The target is a type II toxin-antitoxin system HicA family toxin from Hyphomicrobiales.

Target sequence: MHNKRLEAFRNDPAGAWTPADFEITASQYAIKFRKVTGTHVVFTHPSVPNCVAIPMKAQVRSVHVKAFVAMVDLMDELDK

Starting antibody Fv (chains H: and L:, each numbered sequentially; target residues carry no prefix): VH: QVQLQQSGTELKKPGASVKISCKATGYTFTRHVMEWIKQRPGHGLEWIGEINLRNGEINYNENFKGKATFTANTSSNTVYMQLSSLTSEDSAVYYCARKSHSKYFAYWGQGTLVTVSA VL: DIVMTQSQKFMSTSVGDRVSVTCKASQNVGFMLAWYQEKPGQSPKTLIYSAENRESGVPDRFTGSASGTDFTLTITNVQSEDLAEYFCQQYKDLPYTFGGGTKLEIK

This is the structural model for those sequences.
């Protein structure tokens, strides 16, 4: 597997993940993100129709971790 | 899977023009950006420019403005590059390459040799 | 324009060795650095993207690393099929620019 953090998200979505953990990975895949006034971080990419919004909480819920991984997987599928 | 098939070798006289094609298969043509790269022996690789097939935007390297012109035919999934007013300095292998959604050049065509001689 | 410098034009090594190809950017490119392999008679192939990420299907003996504006492609356990020219490329800013290339010869 090419990206250790992405695989860690995939293998343990219920882990102790924070919004910052996704910002580093997003930059490595050219996924843009913006912080919405202390409430959430929104991840977007022009080639993917849906965005991923992650609440700014101490721990990111597994549903949001899975959504982020699915965004990267869709980018990879669209590149094939 | 993803394939970029370029047109064949071109032999041209100085002052002529040439049009190189790059036919894309195995992906959604209009969701991606196509790059053009020049490779001359002893001069390495030089980015010529790109055409964004999603929105039609074209970016040329300043060094190739007036030399290279990009067009596309979306019904045939083909990108073209025309080189005008050929000189011996235009003798090179020219590649098309598809930009990945992560912005690096993920897939390359086989290259097209252009030779310009009197 | 961002200048990418590969100071070694030629390198010679033997099967089983470790070799490092270096590339220096003239200004900060972040992680937006790729490594390409061009074997004789073949078109370029992507090895590394985002400075450190291996492309699918690339053997794990190819490793990318970065320190500031200095980038390194390391090949361990060199194989005879690694005979190629290796190019770095920045894709942070237009115009995209390439290093001059490093030809790796296998004894």
């Amino acid at each position: 597997m090419h990206n250790k953090r992405l695989e860690a998200f995939r293998n343990d979505p219920a882990g102790a993940w924070t919004p910052a953990d996704f910002e580093i990975t997003a930059s490595q895949y050219a996924i843009k993100f913006r912080k919405v006034t202390g409430t959430h971080v929104v991840f977007t990419h022009p080639s993917v129709p849906n965005c991923v919004a992650i609440p700014m909480k101490a721990q990111v819920r597994s549903v949001h971790v899975k959504a982020f991984v699915a965004m990267v997987d869709l980018m990879d599928e669209l590149d094939k | 899977q993803v394939q970029l098939q370029q047109s064949g070798t071109e032999l041209k006289k100085p002052g002529a023009s040439v049009k190189i094609s790059c036919k894309a298969t195995g992906y959604t043509f209009t969701r991606h950006v196509m790059e053009w790269i020049k490779q001359r022996p002893g001069h390495g690789l030089e980015w010529i420019g790109e055409i964004n097939l999603r929105n039609g935007e074209i970016n040329y390297n300043e060094n190739f403005k007036g030399k290279a012109t990009f067009t596309a035919n979306t019904s045939s999934n083909t990108v073209y590059m025309q080189l005008s007013s050929l000189t011996s300095e235009d003798s090179a292998v020219y590649y098309c390459a598809r930009k990945s959604h992560s912005k690096y050049f993920a897939y390359w065509g086989q290259g097209t040799l252009v030779t310009v001689s009197a | 324009d961002i200048v990418m410098t590969q100071s070694q034009k030629f390198m010679s090594t033997s099967v089983g060795d470790r070799v490092s190809v270096t590339c220096k950017a003239s200004q900060n490119v972040g992680f937006m650095l790729a490594w390409y392999q061009e074997k004789p008679g073949q078109s370029p192939k992507t090895l590394i993207y985002s400075a450190e990420n291996r492309e699918s299907g690339v053997p794990d003996r190819f490793t990318g690393s970065a320190s500031g504006t200095d980038f390194t492609l390391t090949i361990t356990n060199v194989q005879s099929e690694d005979l190629a020219e290796y190019f770095c490329q920045q894709y942070k800013d237009l115009p995209y620019t390439f290093g001059g290339g490093t030809k790796l010869e296998i004894k």

All structures here are models, and every binding outcome is predicted from them rather than measured.

## Variant 1

H:R31V in CDR-H1 and H:Y107G in CDR-H3 together leave predicted binding about unchanged. The arginine only grazes S47 and L78, and the tyrosine D79 and K80; neither replacement keeps a steady contact. H:H32 also loses its hydrogen bond to the L78 backbone and H:R98 its packing on D79, apparently at little net cost. The starting design remains the parent.

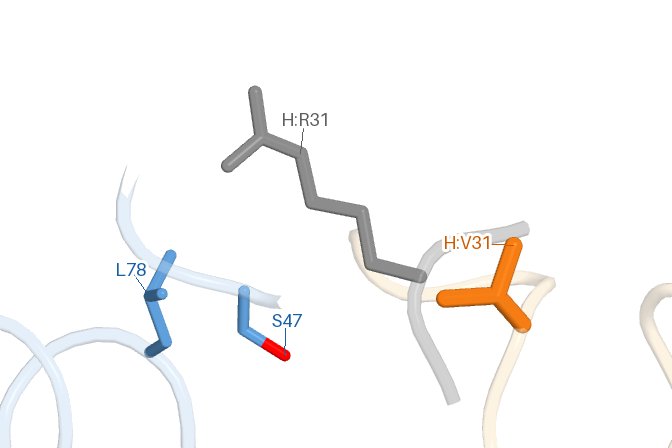
H:R31V near S47 and L78, with the old side chain gray, the new one orange and target residues blue. Here and below, any dashes link polar atoms that lie close in one sampled model; the text counts only contacts that most of the models share.

## Variant 2

L:S50N, in CDR-L2, is predicted to impair binding. The serine packs against Q28 and hydrogen-bonds to its backbone. Asparagine is also polar but may be too large this close to the target helix, although the variant yields no reliable pose in which to check. The parent stays.

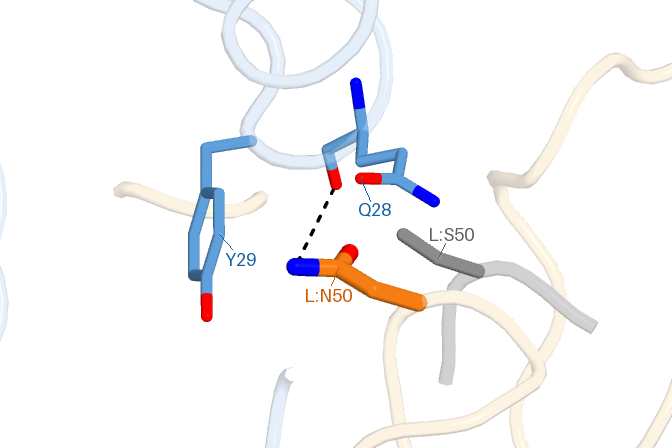
L:S50N beside Q28 and Y29.

## Variant 3

With H:S100Y and H:S102R, both in CDR-H3, the modelled interface deteriorates. In the parent, H:S100 barely reaches D79, while H:S102 rests on Y29 and hydrogen-bonds to its backbone. The added bulk could crowd the loop, but the complex cannot be placed confidently and neither change can be singled out. Both are dropped.

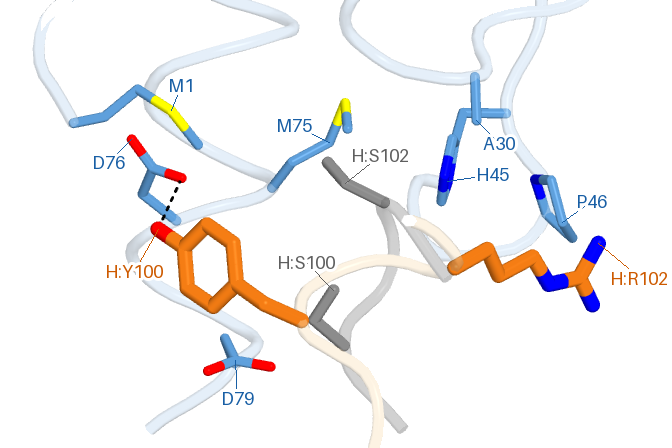
H:S100Y and H:S102R with nearby target residues, including A30, H45, M75, D76 and D79.

## Variant 4

L:S50K is disfavored by the calculation. A long, charged side chain replaces the serine against Q28, and again no dependable pose emerges. Since asparagine and lysine differ chemically but both outsize serine, limited room is a plausible shared cause. The parent is kept.

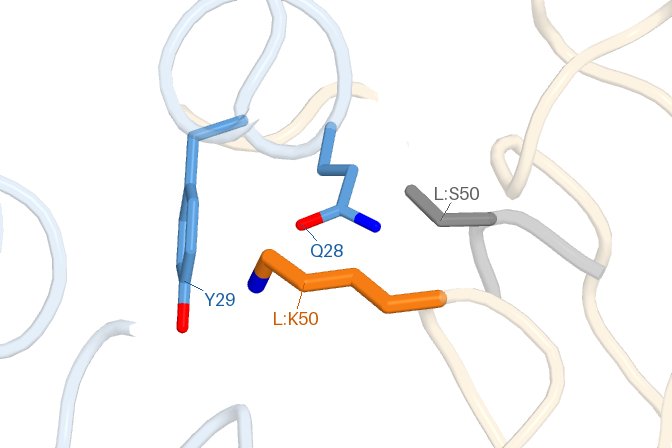
L:S50K beside Q28 and Y29.

## Variant 5

H:H101N, in CDR-H3, is predicted to improve binding. Asparagine preserves the histidine's backbone hydrogen bonds to H45 and D79, its packing on those residues and its hydrogen bond to S47. It gives up packing on S47 and L78 but adds a hydrogen bond to the M75 backbone, suggesting that a compact amide suits this polar site better than a ring. Elsewhere, L:R54 gains packing on target H2. This becomes the parent.

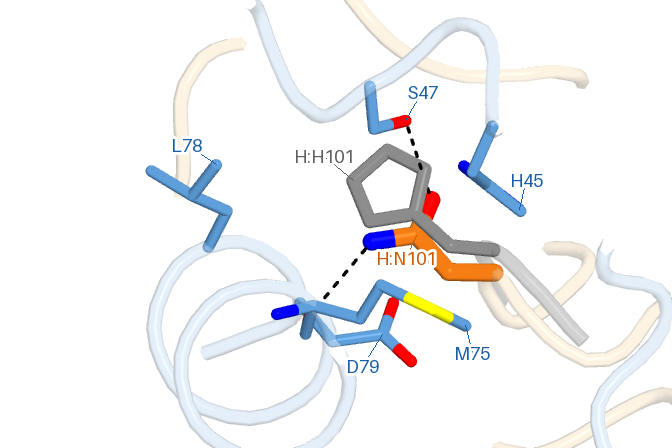
H:H101N among H45, S47, M75, L78 and D79.

## Variant 6

Combining H:R54N in CDR-H2 with L:F31D in CDR-L1 is computed to be strongly unfavorable. The parent's arginine hydrogen-bonds to S47 and its phenylalanine packs on Q28. Asparagine has less reach, and aspartate trades a broad aromatic face for a charge. Either could matter, and there is no trustworthy pose to tell them apart. Neither is retained.

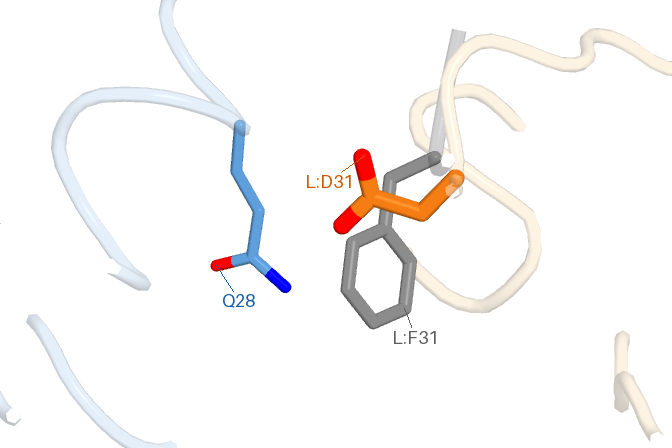
L:F31D next to Q28.

## Variant 7

H:S102R, L:F31Y and L:S56Y (CDR-L2) are together computed to be neutral. The arginine loses serine's hydrogen bond to the Y29 backbone, but still packs on Y29, reaches M75 and forms a salt bridge with D76. L:Y31 packs on Q28 as phenylalanine does, and L:Y56 loses a faint contact with M1.

Elsewhere, L:M32 gains packing on A30, while the H:R54 bond to S47 and L:N53 packing on N3 disappear. Gains and losses may cancel, and the parent stands. Arginine can evidently fit at H:102, which hints that H:S100Y is the difficulty in variant 3, though the backgrounds differ.

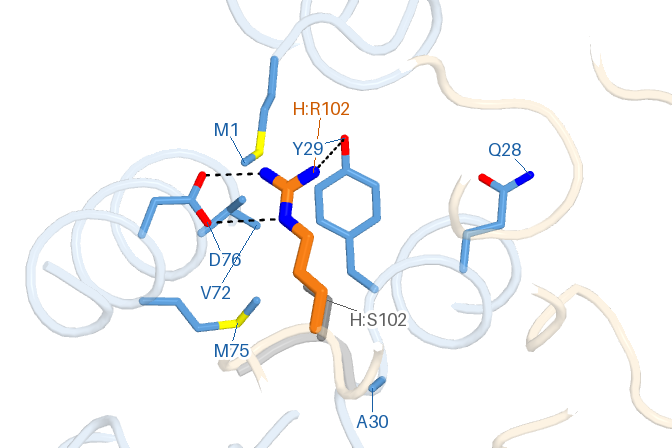
H:S102R with surrounding target residues, including Y29, M75 and D76.

## Variant 8

The modelled interface deteriorates sharply with H:N101D and L:N53Q (CDR-L2). Aspartate cannot donate a side-chain hydrogen bond to the M75 backbone and would put negative charge near D76 and D79. Glutamine lengthens a side chain that already packs on and hydrogen-bonds to N3. Without a credible pose, both explanations remain inferences, and the pair is discarded.

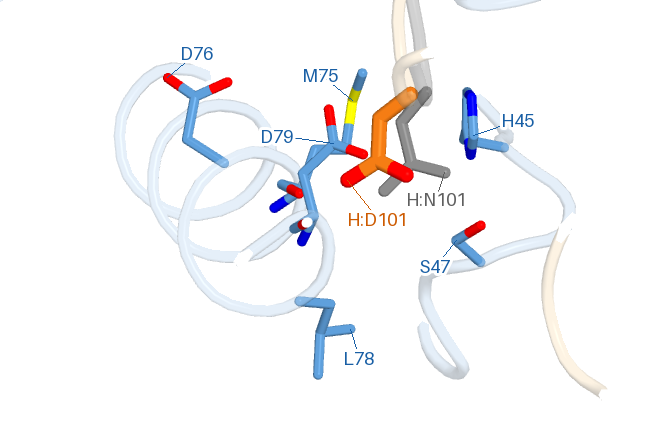
H:N101D laid onto the parent's pose, near H45, S47, M75, D76 and D79.

## Variant 9

The framework change L:Y49F, paired with L:N53T, is favored by the calculation. Tyrosine only brushes M1, H2 and Y29, whereas phenylalanine packs on M1 and Y29, perhaps because losing the hydroxyl lets the ring settle against these largely nonpolar side chains. Threonine retains the hydrogen bond and packing with N3. L:S56 gains a hydrogen bond to the M1 backbone, and H:R54 loses its bond to S47. Both changes enter the parent, their separate effects unresolved.

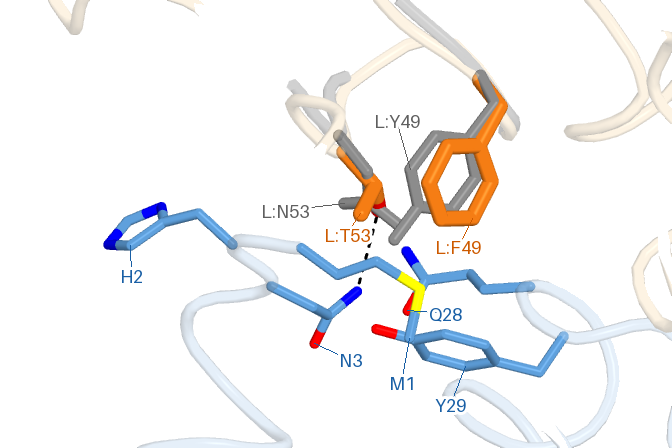
L:Y49F and L:N53T near M1, H2, N3, Q28 and Y29.

## Variant 10

H:Y107F is computed to be favorable. Where tyrosine skims D79 and K80, phenylalanine packs on D79, and H:N101 gains a further hydrogen bond to that residue. Removing the hydroxyl seems to let CDR-H3 sit more closely against the target's C-terminal end. The change is carried forward.

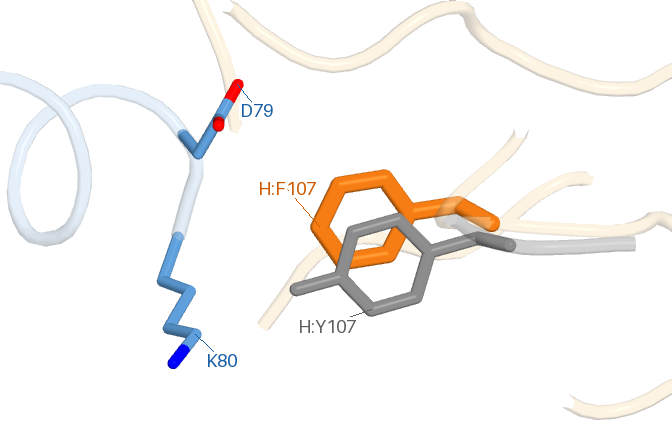
H:Y107F beside D79 and K80.

## Variant 11

H:G26R in CDR-H1 and H:S102L are together predicted to impair binding severely. Arginine, like glycine, hardly touches K80. Leucine packs on M1 and Y29 but forfeits the hydrogen bond to the Y29 backbone, while H:N101 loses packing on M75 and its added bond to D79. Leucine may displace CDR-H3, or losing glycine may strain CDR-H1. The parent is unchanged.

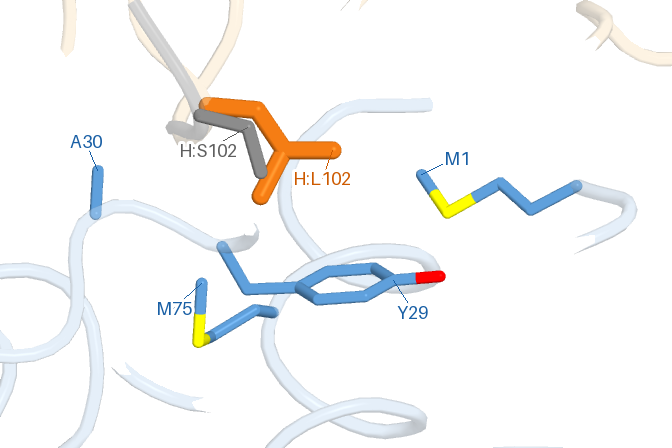
H:S102L among M1, Y29, A30 and M75.

## Variant 12

With H:A106K in CDR-H3, the reversion H:F107Y and L:S50G, the modelled interface improves. Alanine has no steady target contact, whereas lysine reaches D76 to form a salt bridge. The restored tyrosine only grazes D79 and K80, and H:N101 loses its added bond to D79.

Glycine gives up serine's hydrogen bond and packing at Q28, yet its neighbors engage: L:F31 packs on I24, L:M32 packs on A30 and L:E52 hydrogen-bonds to Q28. Removing the side chain may let the light chain approach the helix. All three changes pass into the parent, with no individual credit established here.

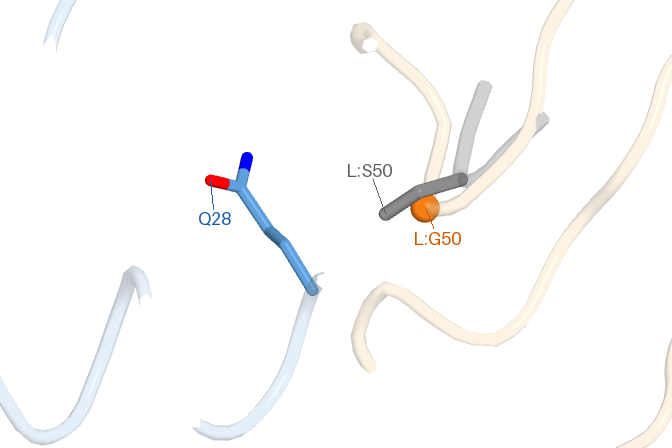
L:S50G next to Q28.

## Variant 13

L:F31Y alone makes no appreciable difference to predicted binding. Both rings pack on I24, S27 and Q28, so the aromatic face appears to do the work, with little added by the hydroxyl. The parent keeps phenylalanine.

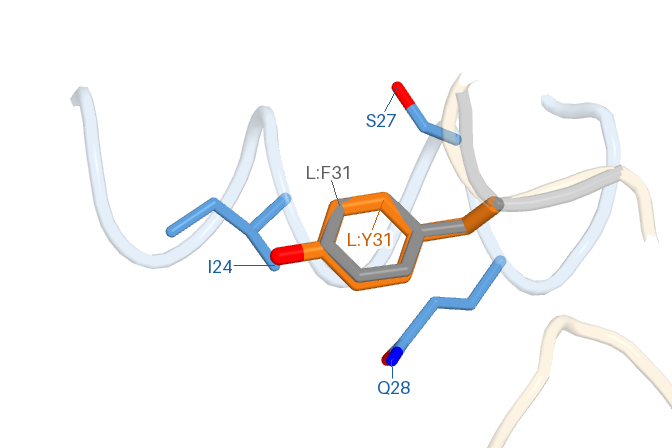
L:F31Y against I24, S27 and Q28.

## Variant 14

Reverting H:N101H and H:K106A together is computed to be unfavorable. Histidine regains packing on S47 and L78 but loses the packing and hydrogen bond at M75, and alanine abandons the D76 salt bridge. This agrees with variant 5, without isolating the lysine's contribution. Asparagine and lysine stay.

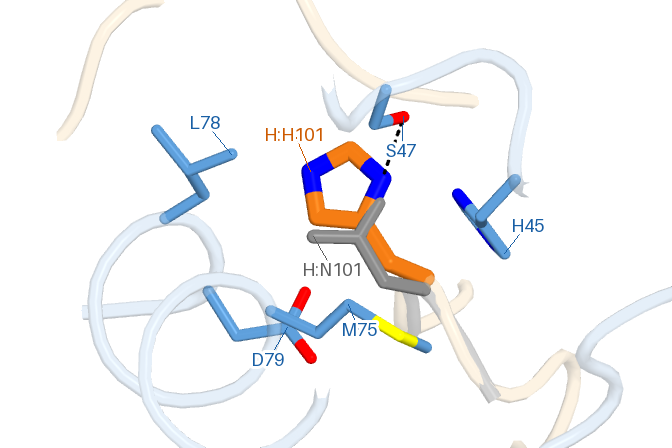
H:N101H among H45, S47, M75, L78 and D79.

## Variant 15

The calculation is indifferent to H:R54K. In this parent the arginine only grazes P46, and lysine makes no lasting contact, so there seems little to lose. Arginine is retained.

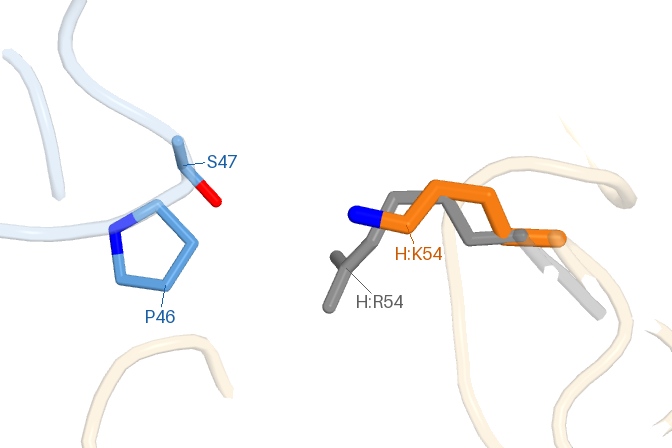
H:R54K near P46 and S47.

## Variant 16

H:H32V in CDR-H1, combined with L:F31Y, is predicted to improve binding. Histidine lightly touches L78 and D79, while valine has no steady contact; L:Y31 keeps the packing on I24, S27 and Q28. H:N101 recovers its added hydrogen bond to D79, and H:K106 now packs there too. Because L:F31Y alone is neutral on the same parent, the gain probably comes from valine or the combination, perhaps by making room for CDR-H3. Both changes are adopted.

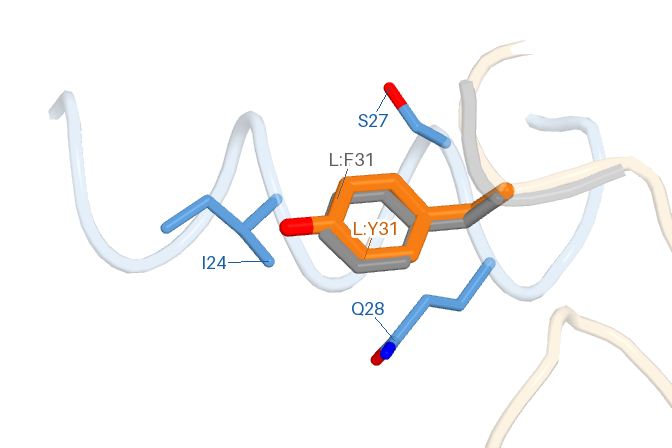
L:F31Y against I24, S27 and Q28.

## Variant 17

The reversion L:G50S is disfavored by the calculation. Serine recovers its packing on Q28 and its hydrogen bond to that backbone, but L:Y31 loses I24, L:E52 loses its bond to Q28 and L:T53 no longer packs on Y29. Even a small side chain here appears to hold its neighbors away from the target. Glycine stays.

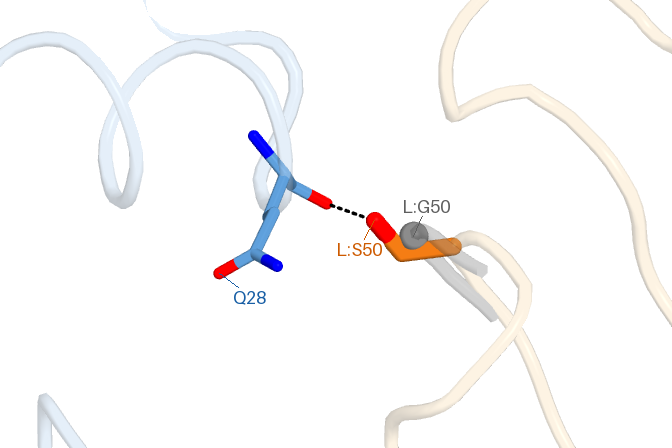
L:G50S next to Q28.

## Final design

Variant 16 is the best design, with a confidently modelled interface and predicted binding far better than at the start. It carries H:H32V, H:H101N, H:A106K, L:F31Y, L:Y49F, L:S50G and L:N53T.

Final sequence: VH: QVQLQQSGTELKKPGASVKISCKATGYTFTRVVMEWIKQRPGHGLEWIGEINLRNGEINYNENFKGKATFTANTSSNTVYMQLSSLTSEDSAVYYCARKSNSKYFKYWGQGTLVTVSA VL: DIVMTQSQKFMSTSVGDRVSVTCKASQNVGYMLAWYQEKPGQSPKTLIFGAETRESGVPDRFTGSASGTDFTLTITNVQSEDLAEYFCQQYKDLPYTFGGGTKLEIK

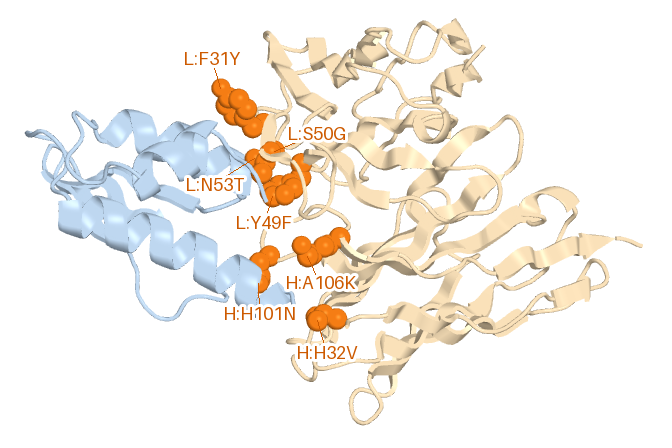
The final complex, with the target pale blue, the binder pale orange and side chains that differ from the start as orange spheres.

The predictions favor a CDR-H3 that meets H45, S47 and the M75 to D79 stretch with hydrogen-bond donors and positive charge. Asparagine at H:101 is central, supported by H:R98 at D79, H:K106 at D76 and H:S102 at the Y29 backbone. A smaller residue at H:32 may help this loop settle. H:107 accommodates either aromatic ring: phenylalanine is favored in variant 10, while tyrosine hydrogen-bonds to the D79 backbone in the final model.

On the light chain, they favor close packing along the I24 to Y29 helix and the target's N-terminus. That means an aromatic ring at L:31, phenylalanine at L:49 against M1 and Y29, a compact polar residue at L:53 for N3, and glycine at L:50, where a direct hydrogen bond appears to cost more than it gives.

The clearest thing to avoid is a side chain at L:50. Aspartate at H:101 or L:31, tyrosine at H:100 and leucine at H:102 are also suspect, though each is disfavored only in combination with another change.